# Mutating a minibinder against the DnaA C-terminal domain

The target was a bacterial protein containing the C-terminal domain of the chromosomal replication initiator DnaA: MTSKKDIETMVYITDVVTNYIGIPKEFLFEKSKKRTIVTPRTLCMAFSREYTRATLKDIAKFYNKKDHSTVIHAIDNHRYLLDYDRKYSEICENLKELFNKNLQKKTRMAEAYTLKKGDKFFGIFNQYKKAVKIAEEILAEVVEINPINIHERESSR

The starting binder was a three-helix protein of 67 residues: GLSLEERMAGLRSFRRDGAEELEERYPDNPPAQANIAWYREIVDMPDDALAADIEEHRRELRERRSQ

The two are predicted to dock like this:
């Protein structure tokens, strides 16, 4: 249910960003190694994270990527470009004004990750990079977990 | 973290690669041509000019945050 609404929102975000930048949206779903697609992909993944409740894995899947490391890289790049690239920041301000007008910004609980090794789960982490660092030490898999929100669970009925 | 010089080099590389791909793939597309100009804006900018632009942008961000 929220996944269908999140997909529709990611479709909308993709349409707006690609029209603003002036490229065909099919470009974002290619497996190209070239960095030339990075700006619209970075924008789409970052805004998908901000305006949906989709997990990093779901965002990656939507854009035809193998795993969520691409989304993490895109979000990190987005933060970097906001700080260092004036034109990127201006593009983001213009798009954000449009999205705030047309979309309700999704309230997202803190990011949460756990480590899986076999059938067992270890710890809870609020930062992907920290979870990865420890996962490599104990040879575990990083798994993103959905936030727990009793108030939202009650209100969705 | 990365030094300012490393961040400037990364930014130029990002913009250069973007411009080259758009020019190669979309040579006759007016929106893409406008984006090529945007990507190229800082590629050949002198280092001190680019550093000043970055510092002014970051100063403006800090000022907005404090208001």
């Amino acid at each position: 249910m929220t996944s269908k609404k999140d997909i529709e929102t990611m479709v909308y975000i993709t349409d707006v960003v690609t029209n603003y930048i002036g490229i065909p949206k099919e470009f974002l779903f290619e497996k190209s190694k070239k960095r030339t697609i990075v700006t619209p992909r970075t924008l789409c993944m970052a805004f998908s994270r901000e305006y949906t409740r989709a997990t990093l894995k779901d965002i990656a899947k939507f854009y035809n990527k193998k795993d969520h490391s691409t989304v993490i890289h895109a979000i990190d790049n987005h933060r970097y470009l906001l700080d260092y690239d004036r034109k990127y920041s201006e593009i983001c301000e213009n798009l954000k004004e449009l999205f705030n007008k047309n979309l309700q910004k999704k309230t997202r609980m803190a990011e949460a990750y756990t480590l899986k090794k076999g059938d067992k789960f270890f710890g809870i982490f609020n930062q992907y990079k920290k979870a990865v660092k420890i996962a490599e030490e104990i040879l575990a898999e990083v798994v993103e977990i959905n936030p727990i929100n009793i108030h939202e669970r009650e209100s969705s009925r | 973290g990365l030094s300012l010089e490393e961040r400037m080099a990364g930014l130029r590389s990002f913009r250069r690669d973007g411009a080259e791909e758009l020019e190669e793939r979309y040579p006759d597309n007016p929106p893409a041509q406008a984006n090529i100009a945007w990507y190229r804006e800082i590629v050949d900018m002198p280092d001190d000019a680019l550093a000043a632009d970055i510092e002014e942008h970051r100063r403006e961000l800090r000022e907005r945050r404090s208001q």

The site on the target combined aromatic and aliphatic groups with exposed charges. One part ran from N19 to E30, with the loop residues T36 and I37 nearby. The other ran from Y80 to S89 and was helical except at D85.

All structures and effects were computed rather than measured, by comparing predicted interfaces. Each candidate was made from the best binder so far, called the parent, and judged against it.

## Candidate 1: R25F

In the binder's first helix, R25 lay against target F27 and formed a salt bridge with target E30. With phenylalanine there, predicted binding was about the same, and the parent was kept. The variant could not be placed reliably, so it remained unclear whether the ring made up for the lost charge.

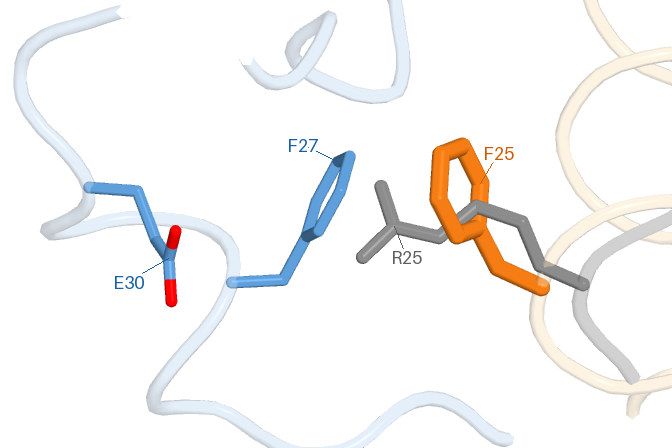
R25F near target F27 and E30, with the old side chain gray, the new one orange and target residues blue. Dashes in these pictures mark polar contacts in a single prediction; some don't hold up in repeat predictions, and the text doesn't count them.

## Candidate 2: W38E+H57G

Binder W38, in helix 2, packed against target T39, K87 and I91. In helix 3, binder H57 touched target Y84 and R86 and hydrogen-bonded to the L82 backbone. The candidate was predicted to bind more weakly and was dropped. Its pose was uncertain, but either ring's removal could have cost packing, and glycine also tends to destabilize helices.

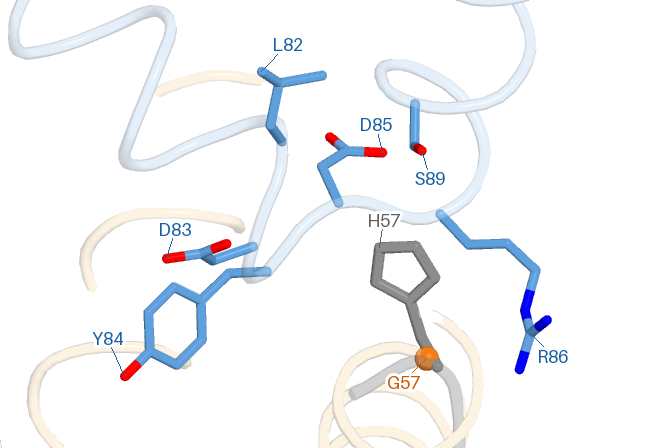
H57G laid onto the parent's pose, beside target L82 to R86 and S89.

## Candidate 3: L11A+W38R

Binder L11, in helix 1, touched target D85 and hydrogen-bonded through its backbone to Y80, while binder W38 rested on target K87 and its neighbors. Predicted affinity was lower, so the parent stayed. No dependable pose emerged. An arginine beside the target's lysine may have been repelled, although the mutations were not separated.

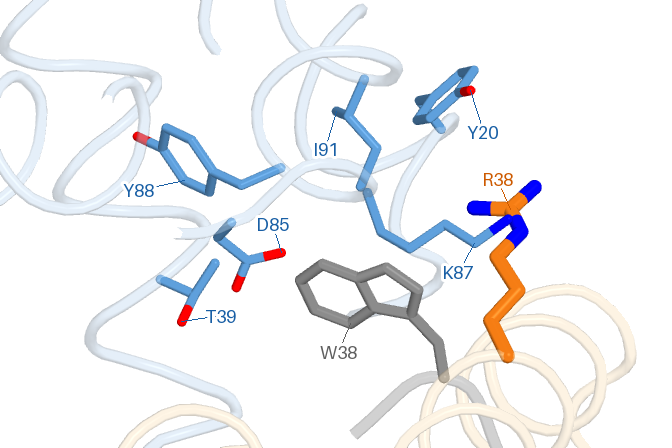
W38R among target Y20, T39, D85, K87, Y88 and I91.

## Candidate 4: R15Y+Y39F

Binder R15, in helix 1, formed a salt bridge with target D85, and binder Y39, in helix 2, hydrogen-bonded to target T39. The pair was predicted to improve binding and was carried forward. The new Y15 hydrogen-bonded to target D85 and packed against it and L81, whereas binder F39 only grazed target V38 and T39. Tyrosine's combination of ring and hydroxyl may have suited this partly nonpolar patch, but neither mutation was tested alone.

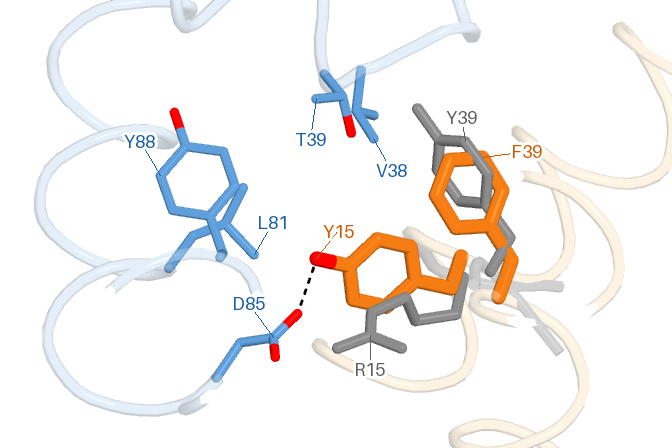
R15Y+Y39F near target T39, L81 and D85, with the old binder laid onto the new pose.

## Candidate 5: E21D+L61P

Binder E21, in helix 1, packed against target T36 and I37, and binder L61, in helix 3, brushed target L82 and D83. Predicted binding was far weaker, and the candidate was discarded. It had no reliable pose. Proline lacks the amide hydrogen that a helix needs and may have distorted helix 3.

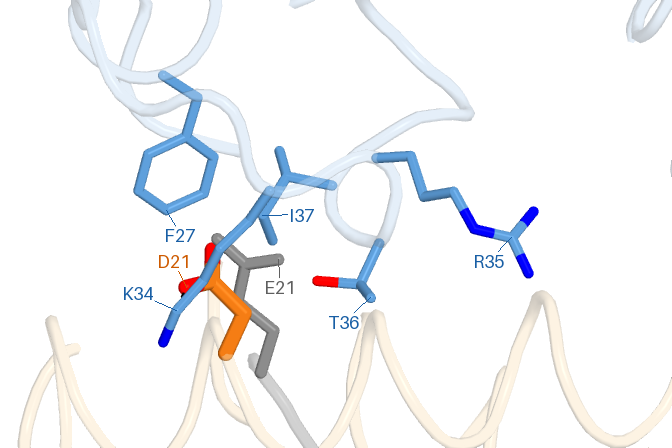
E21D beside target F27 and the stretch from K34 to I37.

## Candidate 6: E21D

On its own, this mutation shortened the binder's acidic side chain against target T36 and I37. Predicted affinity was essentially unchanged, and the parent remained. Aspartate still reached T36 but no longer packed on I37. This tolerance pointed to the proline as the likely cause of the previous result.

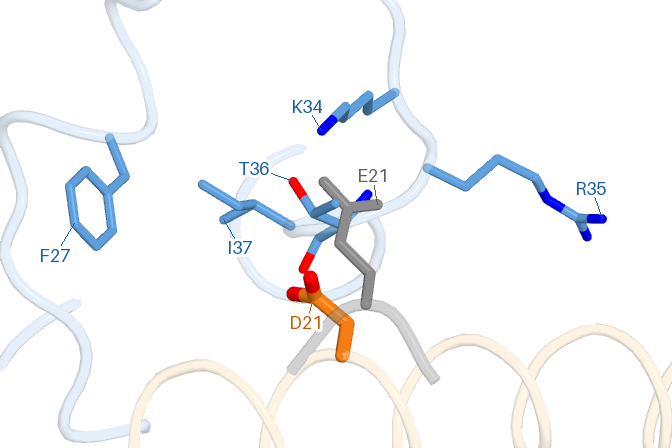
E21D alone, near target F27, T36 and I37.

## Candidate 7: L11R+D17A

In helix 1 of the parent, L11 packed against target Y80 and Y84 and kept its backbone hydrogen bond to Y80, while D17 scarcely reached target T36. The candidate was predicted to bind much more weakly and was set aside. No pose could be trusted. A long, charged side chain may have fitted poorly against the tyrosines, but D17A could also have contributed.

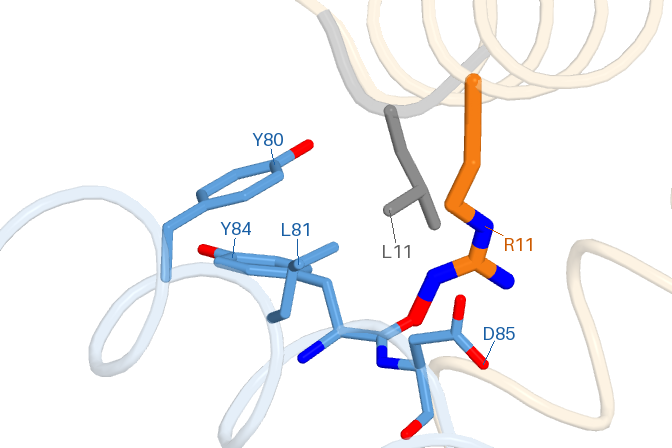
L11R near target Y80, L81, Y84 and D85.

## Candidate 8: A34R

Binder A34, in helix 2, had no consistent contact with the target. Arginine made predicted binding stronger, and this candidate became the parent. The new side chain only skimmed target G22, too little to explain the gain.

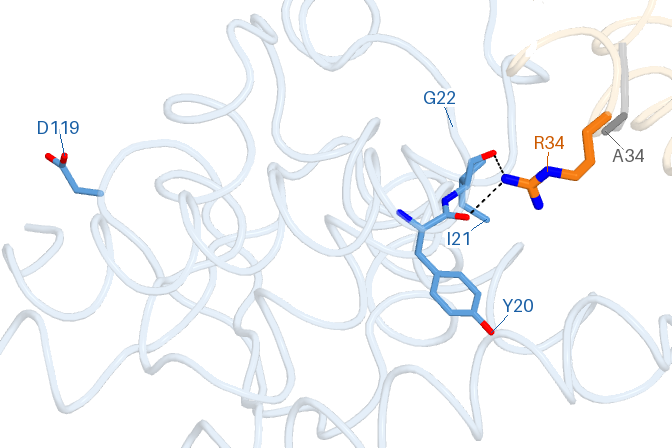
A34R near target Y20, I21, G22 and D119.

## Candidate 9: L4I+L11A+F14R

All three sites lay in binder helix 1. L4 grazed target Y84, L11 packed on and hydrogen-bonded to target Y80, and F14 rested on target T36 and L81. Predicted affinity was higher, and all three mutations were retained.

The pose shifted, leaving binder I4 and A11 without steady contacts. Binder R14 kept the packing on target L81 and added a salt bridge to D85, while binder L2 settled against target Y80. Arginine's aliphatic stem and charged tip plausibly suited the leucine and aspartate, although the credit could not be divided.

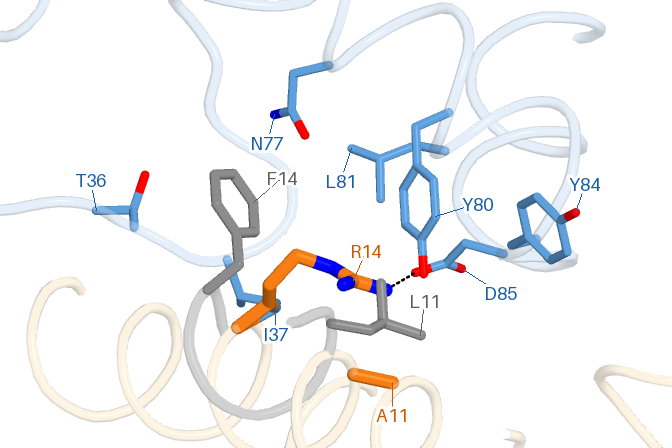
F14R and L11A near target Y80, L81, Y84 and D85.

## Candidate 10: R7E+G18A+E56Q

In binder helix 1, R7 hydrogen-bonded to target Y80 and packed on Y84, and G18 lightly touched target T36 and I37. Binder E56, in helix 3, formed a salt bridge with target R86. The set was predicted to impair binding severely and was not kept. Its placement was uncertain. Reversing a charge near target D83 and D85, crowding the loop or neutralizing the partner of R86 could each have mattered.

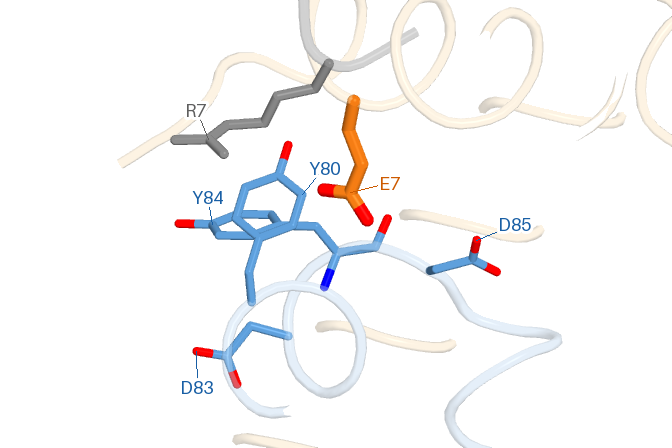
R7E near target Y80, D83, Y84 and D85.

## Candidate 11: W38A+L61R

Binder W38 packed on target K87 and I91, and binder L61 lay against target D83. This candidate was predicted to bind more tightly and replaced the parent. Binder A38 barely reached target K87, but binder R61 packed on target L82 and D83, forming a salt bridge with D83 and a hydrogen bond to the L82 backbone. Binder Y15 also came to rest on target K87. A cation probably suited the acidic D83 better than leucine had, though removing the tryptophan may have helped too.

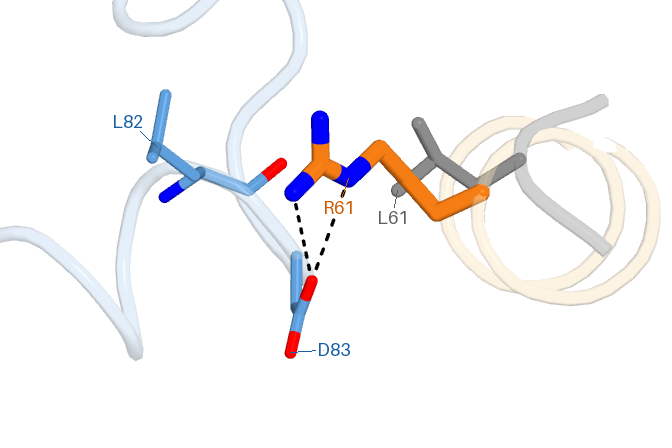
L61R beside target L82 and D83.

## Candidate 12: R14F+Y15H+R61L

Binder R14 and Y15 both engaged target D85, with Y15 also reaching K87 and the Y88 backbone. Binder R61 held target L82 and D83. Predicted affinity was far lower, so the parent stood. No convincing pose was found. Giving up the salt bridges to D83 and D85 was a plausible cause, and histidine may have been too short to replace tyrosine.

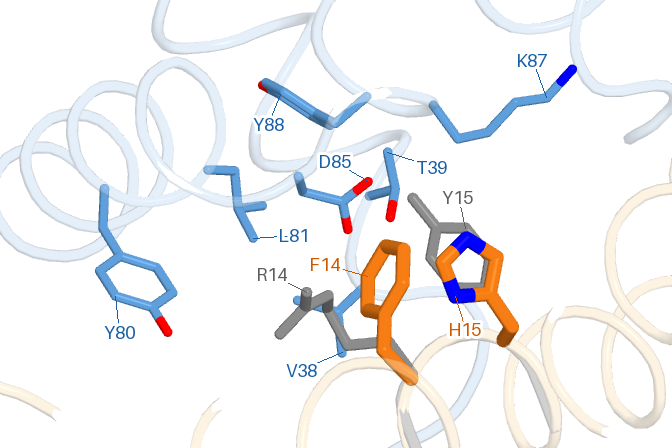
R14F and Y15H laid onto the parent's pose, near target L81, D85, K87 and Y88.

## Candidate 13: P31N

Binder P31, near the start of helix 2, made only glancing contact with target N19 to G22. With asparagine, predicted binding was stronger, and the mutation was carried forward. Binder N31 hydrogen-bonded to the backbone of target N19, and binder Y26 regained packing on target F27. The amide probably satisfied an exposed backbone group in a way proline could not.

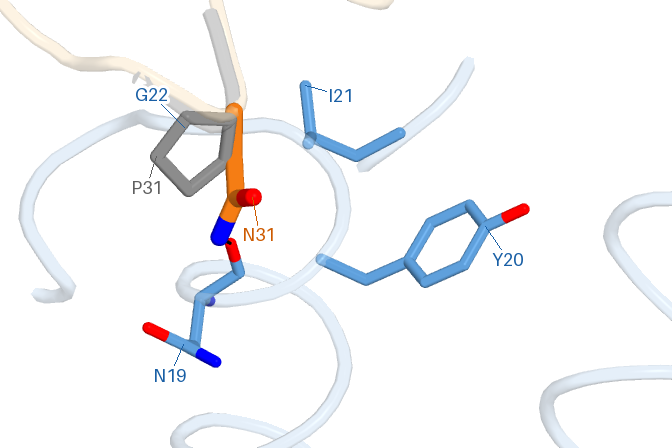
P31N beside target N19, Y20, I21 and G22.

## Candidate 14: A32N+R58Y+R61M

Binder A32, in helix 2, packed on target G22. In helix 3, binder R58 and R61 both formed salt bridges with target D83 and hydrogen-bonded to target Y84 and the L82 backbone, respectively. The candidate was predicted to bind far more weakly and was rejected.

In a shifted pose, binder Y58 retained only packing, and binder N32 and M61 hardly touched the target. Binder E21 and R25 lost their polar contacts as well. Leaving target D83 without either arginine was a likely contributor.

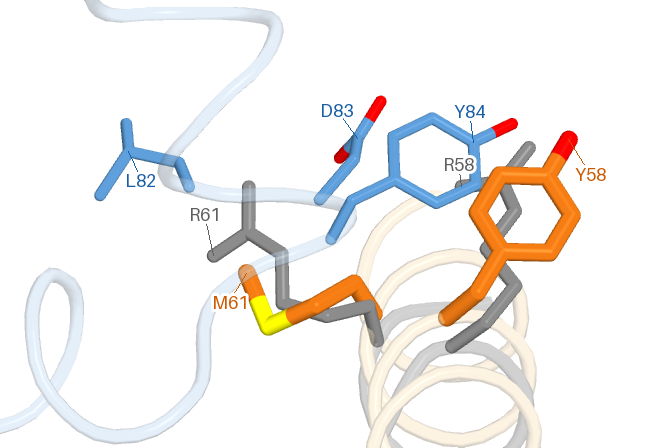
R58Y and R61M beside target L82, D83 and Y84.

## Candidate 15: D17A+R61A

Binder D17 now had no steady target contact, whereas binder R61 bonded to target D83 and the L82 backbone. These mutations were predicted to impair binding greatly, and neither was kept. The pose was unresolved. Losing the arginine was the more obvious explanation, but D17A had appeared in another large predicted loss and could not be cleared.

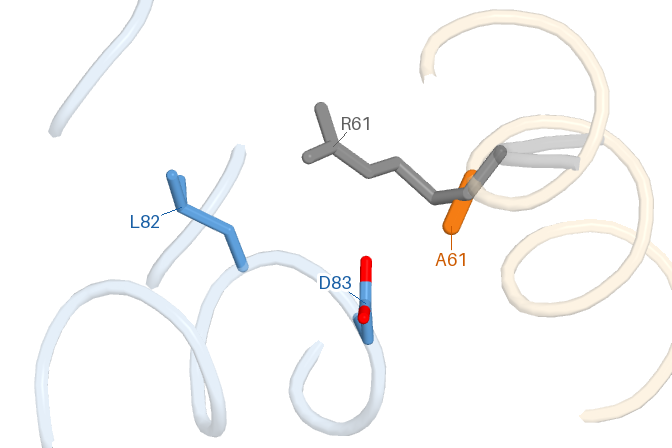
R61A beside target L82 and D83.

## Candidate 16: D17K+E21I

Binder D17 still lacked a stable contact. Binder E21 packed on target F27 and I37 and hydrogen-bonded to T36 and the I37 backbone. Predicted binding was much weaker, leaving the parent in place. There was no reliable pose to inspect. Isoleucine could not supply those hydrogen bonds, and lysine may have been unwelcome near the target's basic K34 and R35.

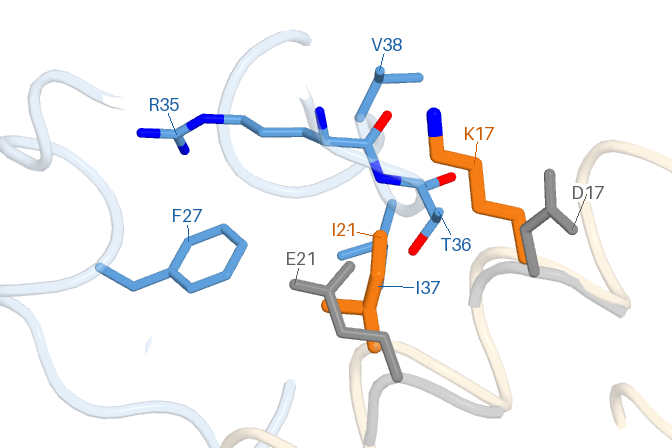
E21I and D17K laid onto the parent's pose, near target F27 and R35 to V38.

## Candidate 17: N35F+D53N

Binder N35, in helix 2, hydrogen-bonded to the backbone of target Y20 and I21. Binder D53, in helix 3, packed on target R86 and formed a salt bridge with it. Predicted affinity was lower, and the parent was retained. Binder F35 packed against target Y20, I21 and I91, while binder N53 only grazed target R86. The added nonpolar contact apparently did not repay the lost polar bonds.

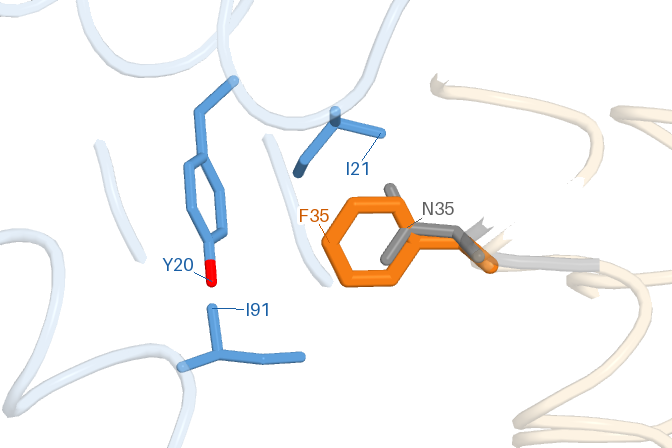
N35F among target Y20, I21 and I91.

## Candidate 18: Y26H+N35D+D53N

Y26, in the binder's loop between helices 1 and 2, rested on target I23, P24 and F27. Binder N35 bonded to the backbone of target Y20 and I21, and binder D53 paired with target R86. Much weaker binding was predicted, and the candidate was dropped. Its pose was doubtful. Histidine offers less nonpolar surface, aspartate cannot donate hydrogen bonds to carbonyls, and asparagine lacks a charge, so all three may have contributed.

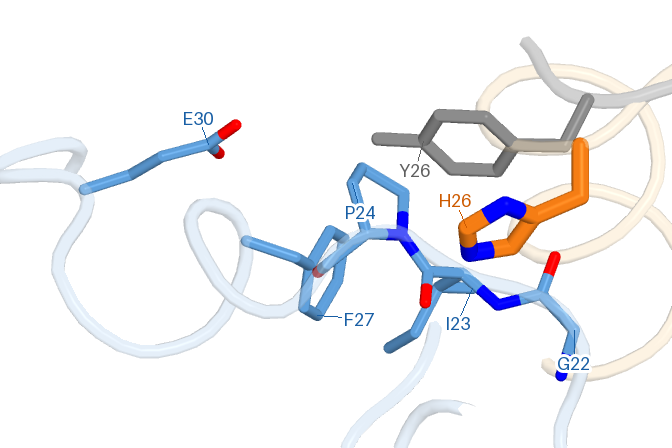
Y26H laid onto the parent's pose, near target G22, I23, P24, F27 and E30.

## Candidate 19: A32E

Binder A32 sat against target G22. Glutamate was predicted to impair binding sharply and was not adopted. Although no reliable pose emerged, this close approach to the target's backbone probably left little room for a larger, charged group.

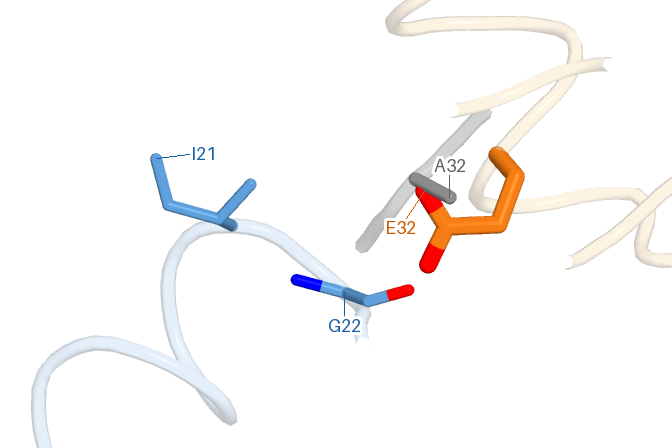
A32E laid onto the parent's pose, beside target I21 and G22.

## The final design

Candidate 13 was the best overall, carrying L4I+L11A+F14R+R15Y+P31N+A34R+W38A+Y39F+L61R. It was predicted to bind far more tightly than the starting binder, and its interface was modelled with confidence.

Its sequence was: GLSIEERMAGARSRYRDGAEELEERYPDNPNAQRNIAAFREIVDMPDDALAADIEEHRRERRERRSQ

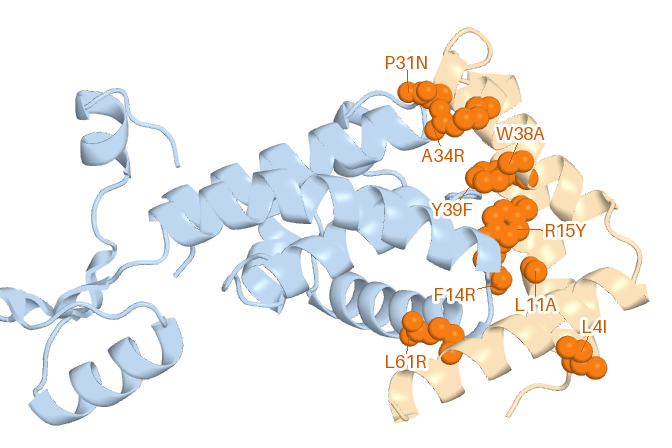
The final complex, with the target pale blue, the binder pale orange and the side chains that differ from the start as orange spheres.

## What this target wants from a binder

The predictions favored complementary charges along target Y80 to S89. Binder arginines at 58, 61 and 65 surrounded target D83, binder R14 and Y15 shared target D85, and binder D53 and E60 paired with target R86. Binder R7 and H57 added hydrogen bonds and packing around the target's Y80 and Y84. Every candidate that gave up R61 had far lower predicted affinity, although each carried other mutations.

Around target N19 to G22, the predictions favored hydrogen bonds to the backbone, supplied in the final model by binder N31, R34 and N35, with a small alanine at 32. Binder Y26 covered the nonpolar patch at target I23, P24 and F27. Binder E21 held the target's T36 and I37 loop, where aspartate had been tolerated in an earlier parent.

The clearest thing to avoid was glutamate at binder position 32. Evidence from combined mutations also argued against proline within helix 3, reversing the charge at position 7, and trading salt bridges or backbone hydrogen bonds for nonpolar contact alone.